# Side-chain substitutions in a minibinder against a Breoghania Hpt domain

The site on this Hpt domain-containing protein from Breoghania sp. poses a problem of mixed chemistry: its largely helical surface sets aliphatic and aromatic side chains among histidines and charges of both signs. A binder must cover the nonpolar groups without burying polar ones unpaired. All structures and binding effects here are computed, not measured.

Target sequence: MSATGASSDSGKNGVPVDLAHLARHTFGDRGLQQEVLALFENQSAIWMERLKRAGDASELSEAAHSLKGSARGIGAWQVAELAERLEVDGKATVGRLSMLEGDKVPSQAARDLTRDLEEALGETNTFIKAFLEDSGSAAKGGEDGADMTLG

Starting 90-residue binder: PSRYRYSLFAYWEERDDDDDTTHLFIVRYDEENKEYILVLYTDRNGEKEKTEFKAPNKEDLREALRQFAKENNFDEDTVRSMEFALELAR

Co-folded model of the target and the binder:
């Protein structure tokens, strides 16, 4: 888990999104940046729900794969790392459980990773909510900070 | 006014020996025109491009995306990620 410390260089001190990465891939467009963050919040909930309700390791691995991609897109490296580890564990479990009932669930390691992932995602989404609120205020907060909307 | 009922995004990186290419892909459904709109933002070593596709259904959109990806040499992981994001679209 703590192996992701090197890849969270812009996420220091509880900033779970690499904003430099996000800005680069949203072309420096603040509106697109905000849209992508809002989309991540919605999409991550869908994938997390599928991951938690997965009836077998294959479904778990697929959901984890999707969450990993989305997290990389916004520079949520901690979420991406945990999702990647879950994806790998799910594939290994499928190989062992292919002859078992489809309701056999992931290993204890996978359950621990799922809990860690949900926590990291919660922190990320909390940051996103605050970021979008601040950005919205700055962009459209003529009442609160009139000088900030010099458009 | 959002005439768009929902939006989805996907993102991935392609690595060539000398190139660093990224793609940000957003799919929207336009309720007024009953069509999907895909916007692709590509950054090839700092050169930015924006491409837009429209299609009445996901199958047509997927085909257009595959053709564009072939013409622009997207790797398989990029195409898979794009198709996966389309699975979330309604």
């Amino acid at each position: 888990m703590s192996a992701t410390g090197a890849s969270s260089d812009s996420g220091k001190n509880g900033v779970p999104v690499d904003l430099a990465h996000l800005a680069r891939h949203t072309f420096g467009d603040r509106g697109l940046q905000q849209e992508v963050l809002a989309l991540f919040e919605n999409q991550s909930a869908i994938w997390m729900e599928r991951l938690k309700r997965a009836g077998d390791a294959s479904e778990l691995s697929e959901a984890a794969h999707s969450l990993k991609g989305s997290a990389r897109g916004i520079g949520a490296w901690q979420v991406a790392e945990l999702a990647e580890r879950l994806e790998v564990d799910g594939k290994a479990t499928v190989g062992r459980l292919s002859m078992l009932e489809g309701d056999k669930v992931p290993s204890q390691a996978a359950r621990d990773l799922t809990r860690d992932l949900e926590e990291a995602l919660g922190e990320t989404n909390t940051f996103i909510k605050a970021f979008l609120e601040d950005s919205g205020s700055a962009a459209k907060g003529g009442e609160d900070g009139a000088d900030m909307t010099l458009g | 006014p959002s005439r768009y009922r929902y939006s989805l995004f996907a993102y991935w990186e392609e690595r060539d020996d000398d190139d660093d290419t990224t793609h940000l892909f957003i799919v929207r459904y336009d309720e007024e025109n009953k069509e999907y709109i895909l916007v692709l933002y590509t950054d090839r070593n700092g050169e930015k491009e924006k491409t837009e596709f429209k299609a009445p259904n996901k199958e047509d959109l997927r085909e257009a995306l595959r053709q564009f990806a072939k013409e622009n040499n997207f790797d398989e992981d990029t195409v898979r990620s794009m198709e996966f994001a389309l699975e979330l679209a309604r």

A script chooses the binder mutations, and each variant is compared with the parent, the best design so far.

## p.Asp16Glu and p.Ala85Leu

With these mutations, predicted binding goes up. Binder loop position 16 makes no lasting contact with either side chain. On helix 2, Leu85 packs against target Gln43 and Trp47, which alanine does not reach. This added burial is a plausible cause, although it is not isolated, and binder Glu13 also gains a salt bridge to target Arg72. Both mutations carry forward.

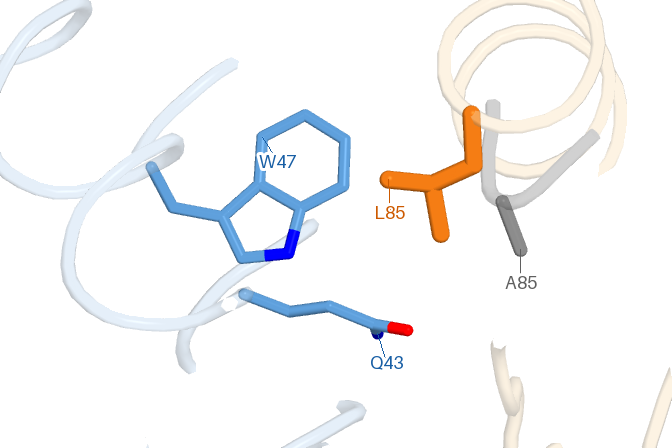
p.Ala85Leu beside target Gln43 and Trp47, with the old binder overlaid on the new pose, the old side chain gray, the new orange and target residues blue. Each close-up shows one of several predicted models, with close polar atoms joined by dashes; a bond that most other predictions lack is treated as absent in the text.

## p.Arg15Thr and p.Lys48Asp

The computed effect is unfavorable for binding. Loop position 15 stays off the target. On strand 4, Asp48 still lies against target Phe27 but loses lysine's hydrogen bond to the backbone of target Arg24, perhaps because a short carboxylate cannot serve as a donor.

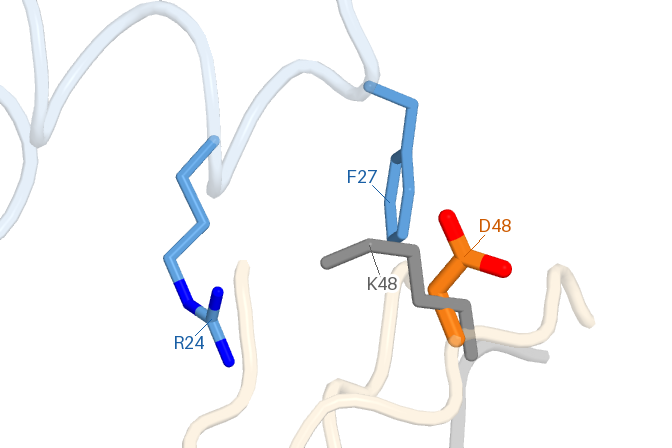
p.Lys48Asp with target Arg24 and Phe27.

## p.Glu13Tyr and p.Phe84Thr

In silico, this pair should leave affinity about the same. Tyr13 on strand 1 forfeits the salt bridge to target Arg72, while Thr84 on helix 2 keeps target Trp47 but loses Arg50. The pose shifts: binder Phe9 sheds contacts as Ser7 and Ala10 gain some, possibly in compensation. The parent is retained.

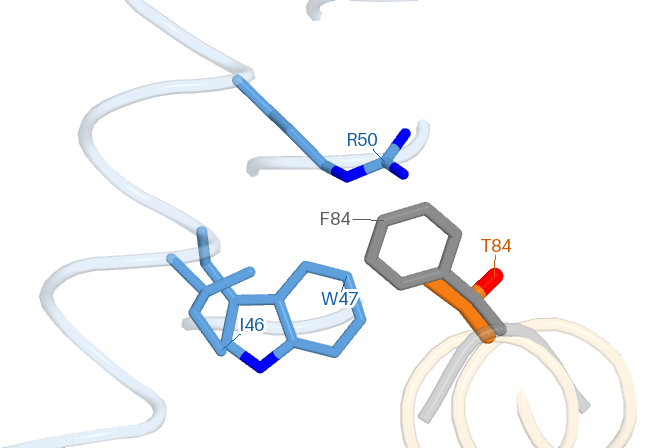
p.Phe84Thr with target Ile46, Trp47 and Arg50.

## p.Ile26Lys and p.Tyr41His

The prediction here is much poorer binding, with no reliable pose. In the parent, Ile26 on strand 2 and Tyr41 on strand 3 both cover target Leu32, and Tyr41 also meets target Phe27. A charge and a smaller polar ring probably suit this nonpolar patch badly.

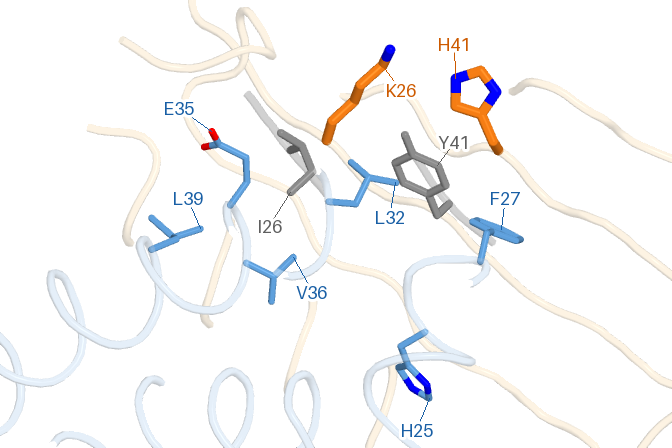
p.Ile26Lys and p.Tyr41His with target residues including Phe27, Leu32 and Val36.

## p.Arg15Trp and p.Asp75Asn

Given these loop mutations, the binder is expected to bind worse. Trp15 gains packing on target Arg72, while Asn75 gives up aspartate's marginal contact with target His65. Elsewhere, binder Ile26 leaves target Leu32 and binder Leu88 leaves target Ile46, losses that may outweigh the new contact.

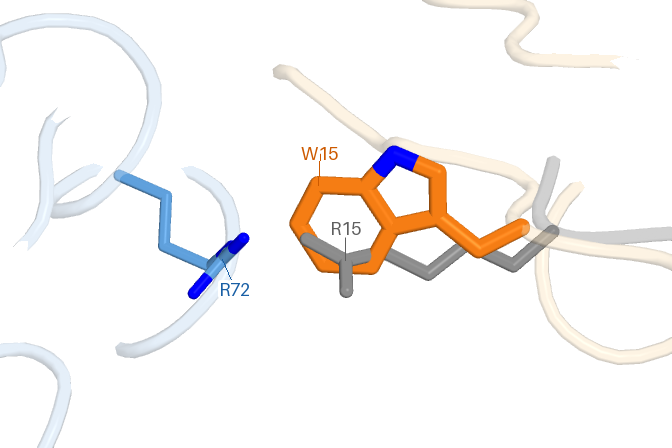
p.Arg15Trp with target Arg72.

## p.Lys48Gly and p.Lys50Glu

This mutant shows greatly diminished predicted binding. Both strand 4 positions lose target Phe27, which Lys50 only grazes in the parent, and Gly48 loses the bond to the target Arg24 backbone. Binder Thr22 also leaves target His25, and binder Tyr41 leaves target Leu32, suggesting that this edge of the sheet loosens.

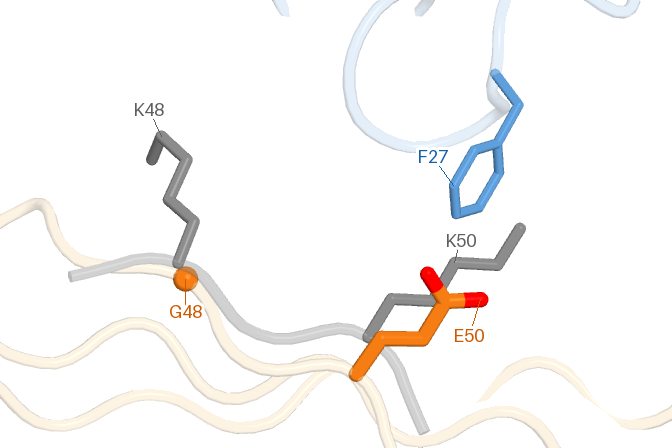
p.Lys48Gly and p.Lys50Glu near target Phe27, with the old binder overlaid on the new pose.

## p.Ile26Lys and p.Lys48Trp

Modelled binding goes down sharply, and the pose becomes too uncertain to read. Lysine replaces the isoleucine covering target Leu32, and a bulky indole replaces the lysine bonded to the target Arg24 backbone. Both Lys26 variants lack a dependable pose, which casts suspicion on that charge without isolating it.

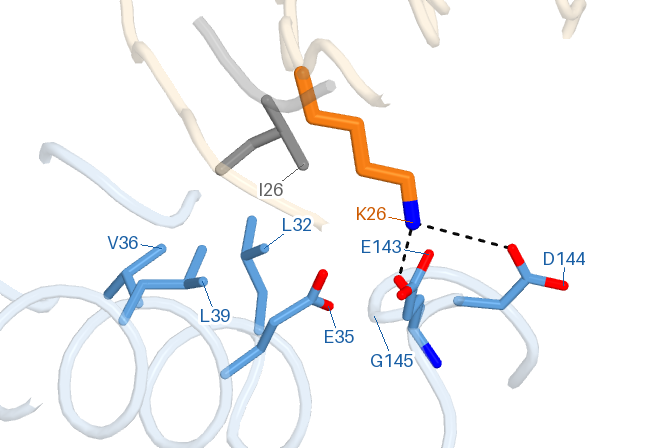
p.Ile26Lys with target residues including Leu32, Val36 and Leu39.

## p.Leu8Val and p.Leu24Met

The predicted effect is roughly neutral. Position 8 on strand 1 only brushes target Leu39 and Gln43 with either side chain. On strand 2, Met24 trades target Thr26 for His25 and Gly73, apparently an even exchange of packing. The parent stays.

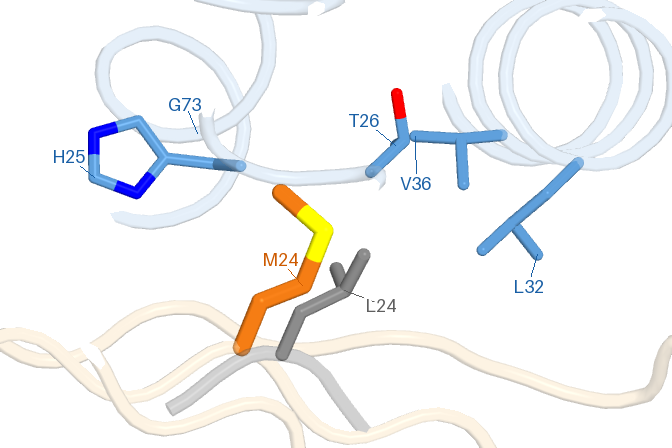
p.Leu24Met with target residues including His25, Thr26 and Gly73.

## p.Glu13Pro and p.Arg28Lys

In silico, these mutations should lower affinity greatly. Pro13 cannot form the salt bridge to target Arg72 and may distort strand 1. On strand 2, Lys28 keeps the positive charge yet loses target Glu35, so arginine's reach and forked head may matter. Binder Phe84 also leaves target Trp47.

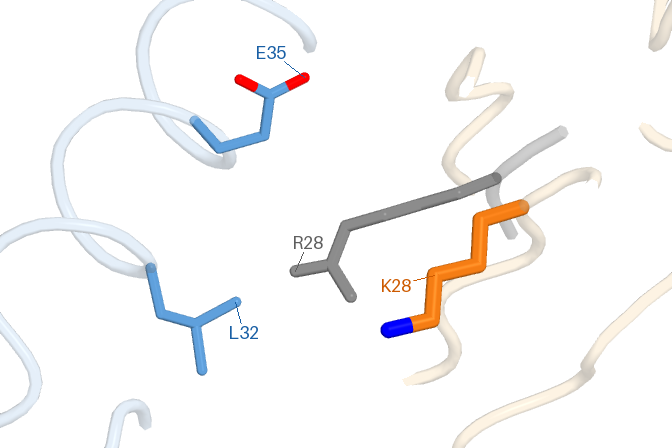
p.Arg28Lys with target Leu32 and Glu35.

## p.Phe9Met and p.Ser81His

The computed result is far poorer binding. On strand 1, Phe9 contacts target Val36, Leu39, Phe40, Gln43, Ser70 and Ile74. Met9 keeps the backbone hydrogen bond to Gln43 but packs only on Leu39 and Phe40, suggesting an underfilled pocket. On helix 2, His81 swaps serine's hydrogen bond to target Ser66 for bonding and packing with target His65.

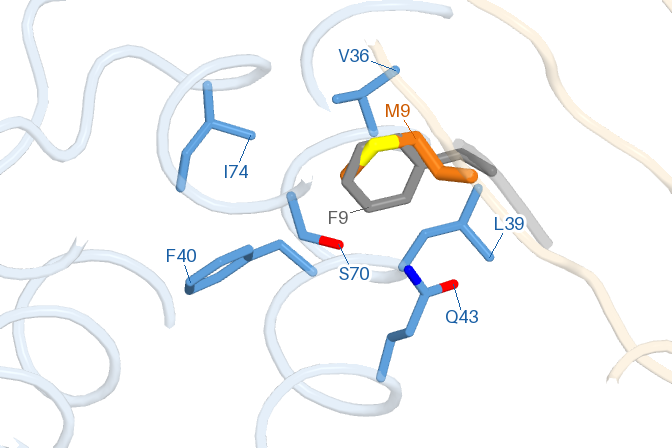
p.Phe9Met with target Val36, Leu39, Phe40, Gln43, Ser70 and Ile74.

## p.Arg28Tyr and p.Leu85Val

With this pair, the binder is expected to bind much worse. Tyr28 rests against target Glu35 but cannot pair with its charge. Val85, like the original alanine, falls short of target Gln43 and Trp47. Either loss could contribute.

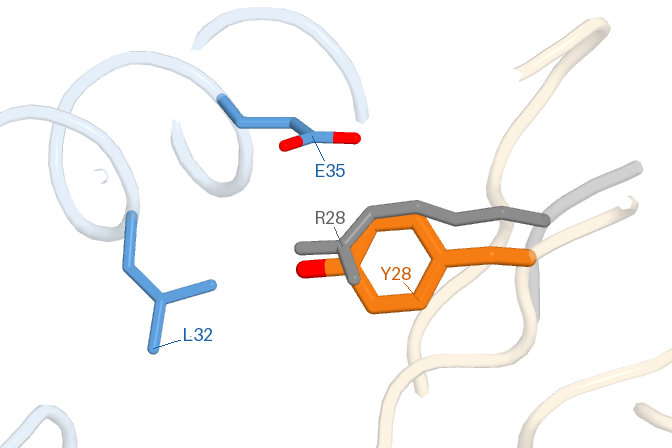
p.Arg28Tyr with target Leu32 and Glu35.

## p.Tyr11Phe and p.Lys48Gln

This mutant shows enhanced predicted binding. On strand 1, Phe11 keeps target Arg72 and Gly73 and exchanges His21 for His25. Gln48 preserves both the bond to the target Arg24 backbone and the packing on target Phe27, while binder Leu24 gains target Val36. Shedding a hydroxyl and a charge may make burial less costly, although their shares are unresolved. Both mutations carry forward.

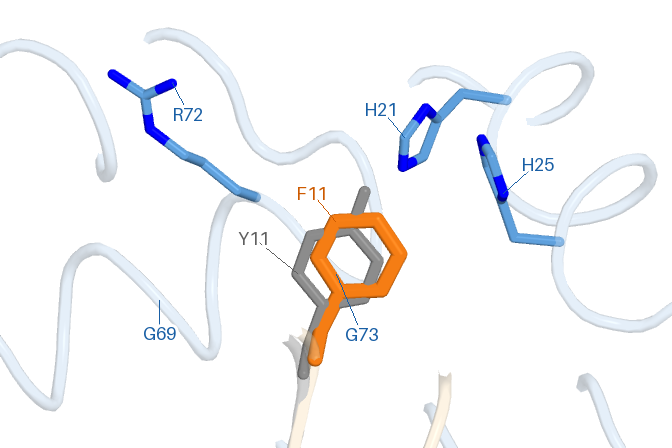
p.Tyr11Phe with target residues including His21, His25, Arg72 and Gly73.

## p.Leu8Pro and p.Phe84Thr

Predicted binding goes down. Thr84 again loses target Arg50 while keeping Trp47. Pro8 only skims target Gln43, and neighboring binder Ser7 leaves target Leu39. Since Thr84 also occurs in a neutral variant, proline's disturbance of the strand is a reasonable suspect, though the pose shift in that variant clouds the comparison.

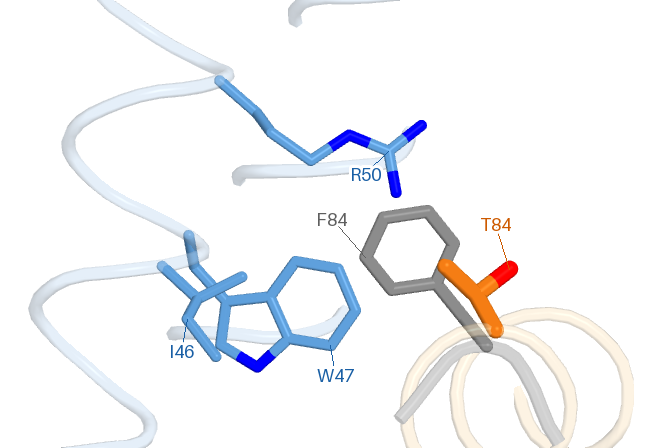
p.Phe84Thr with target Ile46, Trp47 and Arg50.

## p.Arg15Glu and p.Thr78Asp

The modelled effect is favorable for binding. In this parent, Arg15 lies near the like-charged target Arg72; Glu15 removes that repulsion without forming a stable contact. On helix 2, Asp78 hydrogen-bonds to target His65, which threonine scarcely meets. Either could help, despite binder Leu24 losing target Val36. Both mutations carry forward.

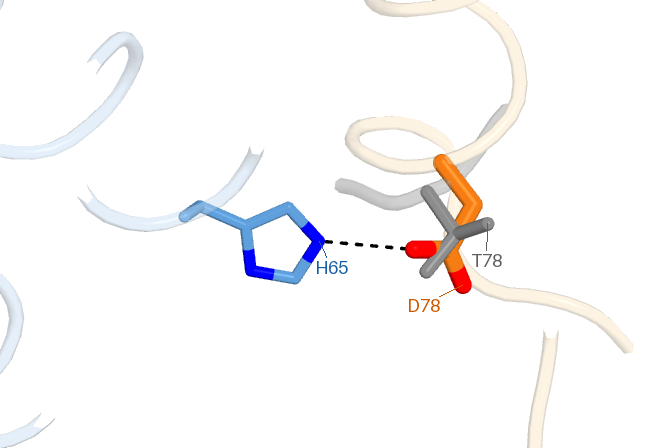
p.Thr78Asp with target His65.

## p.Glu13Tyr and p.Arg28Phe

In silico, this pair should lower affinity. The aromatic replacements remove the salt bridges to target Arg72 and Glu35. As in the earlier Tyr13 variant, the pose shifts, with binder Phe9 losing packing and Ser7 and Ala10 gaining contacts. That variant keeps Arg28 and is neutral, which hints that the Glu35 bridge matters more.

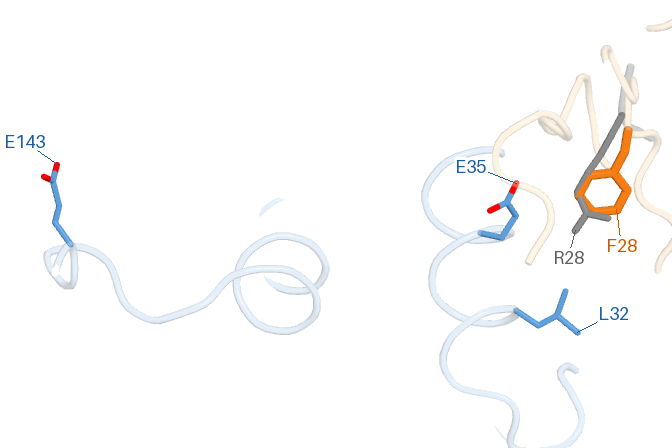
p.Arg28Phe with target residues including Leu32 and Glu35.

## p.Phe9Leu and p.Arg28Phe

The prediction is much poorer binding, in a shifted pose. Leu9 retains target Val36, Leu39 and the backbone bond to Gln43, but no longer packs on Phe40, Gln43 or Ser70. Phe28 loses target Glu35. The drop exceeds that of the preceding Phe28 variant, consistent with a need for the ring at position 9.

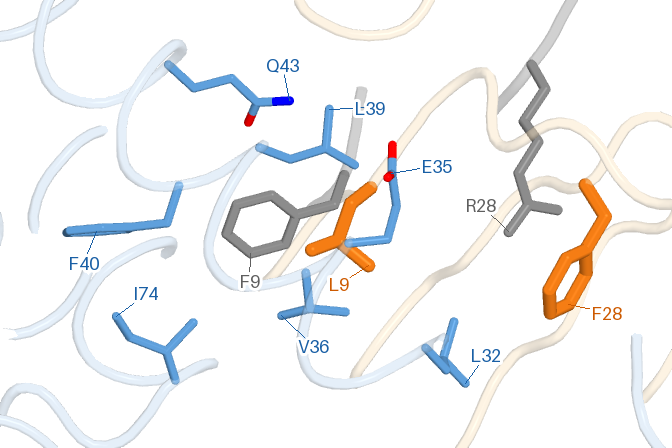
p.Phe9Leu and p.Arg28Phe with target residues including Glu35, Val36, Leu39 and Phe40.

## The resulting design and what the target favors

The best design carries p.Tyr11Phe, p.Arg15Glu, p.Asp16Glu, p.Lys48Gln, p.Thr78Asp and p.Ala85Leu. It is predicted to bind far better than the starting binder, with a confidently modelled interface.

Final sequence: PSRYRYSLFAFWEEEEDDDDTTHLFIVRYDEENKEYILVLYTDRNGEQEKTEFKAPNKEDLREALRQFAKENNFDEDDVRSMEFLLELAR

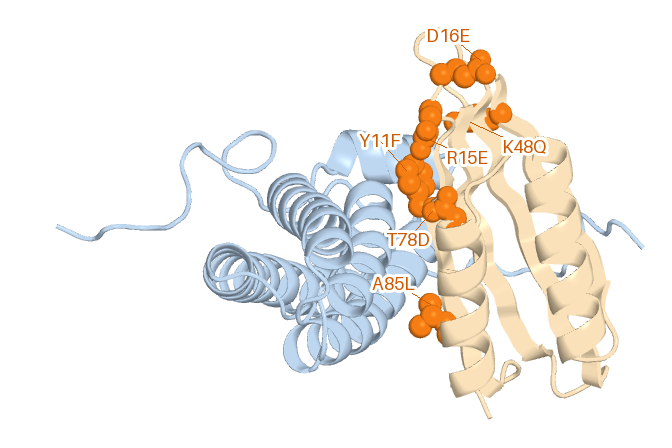
The whole final complex, with the target pale blue, the binder pale orange and side chains that differ from the start as orange spheres.

Because the mutations come in pairs, individual preferences remain inferences. The predictions favor a nonpolar core: binder Phe9 among target Val36, Leu39 and Phe40, binder Phe11 against target His25, Arg72 and Gly73, and binder Ile26 and Tyr41 over target Leu32. Position 85 appears to need leucine's reach toward target Gln43 and Trp47.

Around that core, they favor binder Arg28 opposite target Glu35, a long hydrogen-bond donor such as glutamine at 48 for the target Arg24 backbone, and aspartate at 78 for target His65. Near target Arg72 they favor acidic residues at binder positions 13 and 15, although the Glu13 bridge can be spared in one setting. Positions 8 and 24 tolerate conservative nonpolar exchanges.

The predictions argue against lysine at binder position 26, proline in strand 1, smaller side chains at 9 or 85, aspartate or glycine at 48, and replacing Arg28, even with lysine.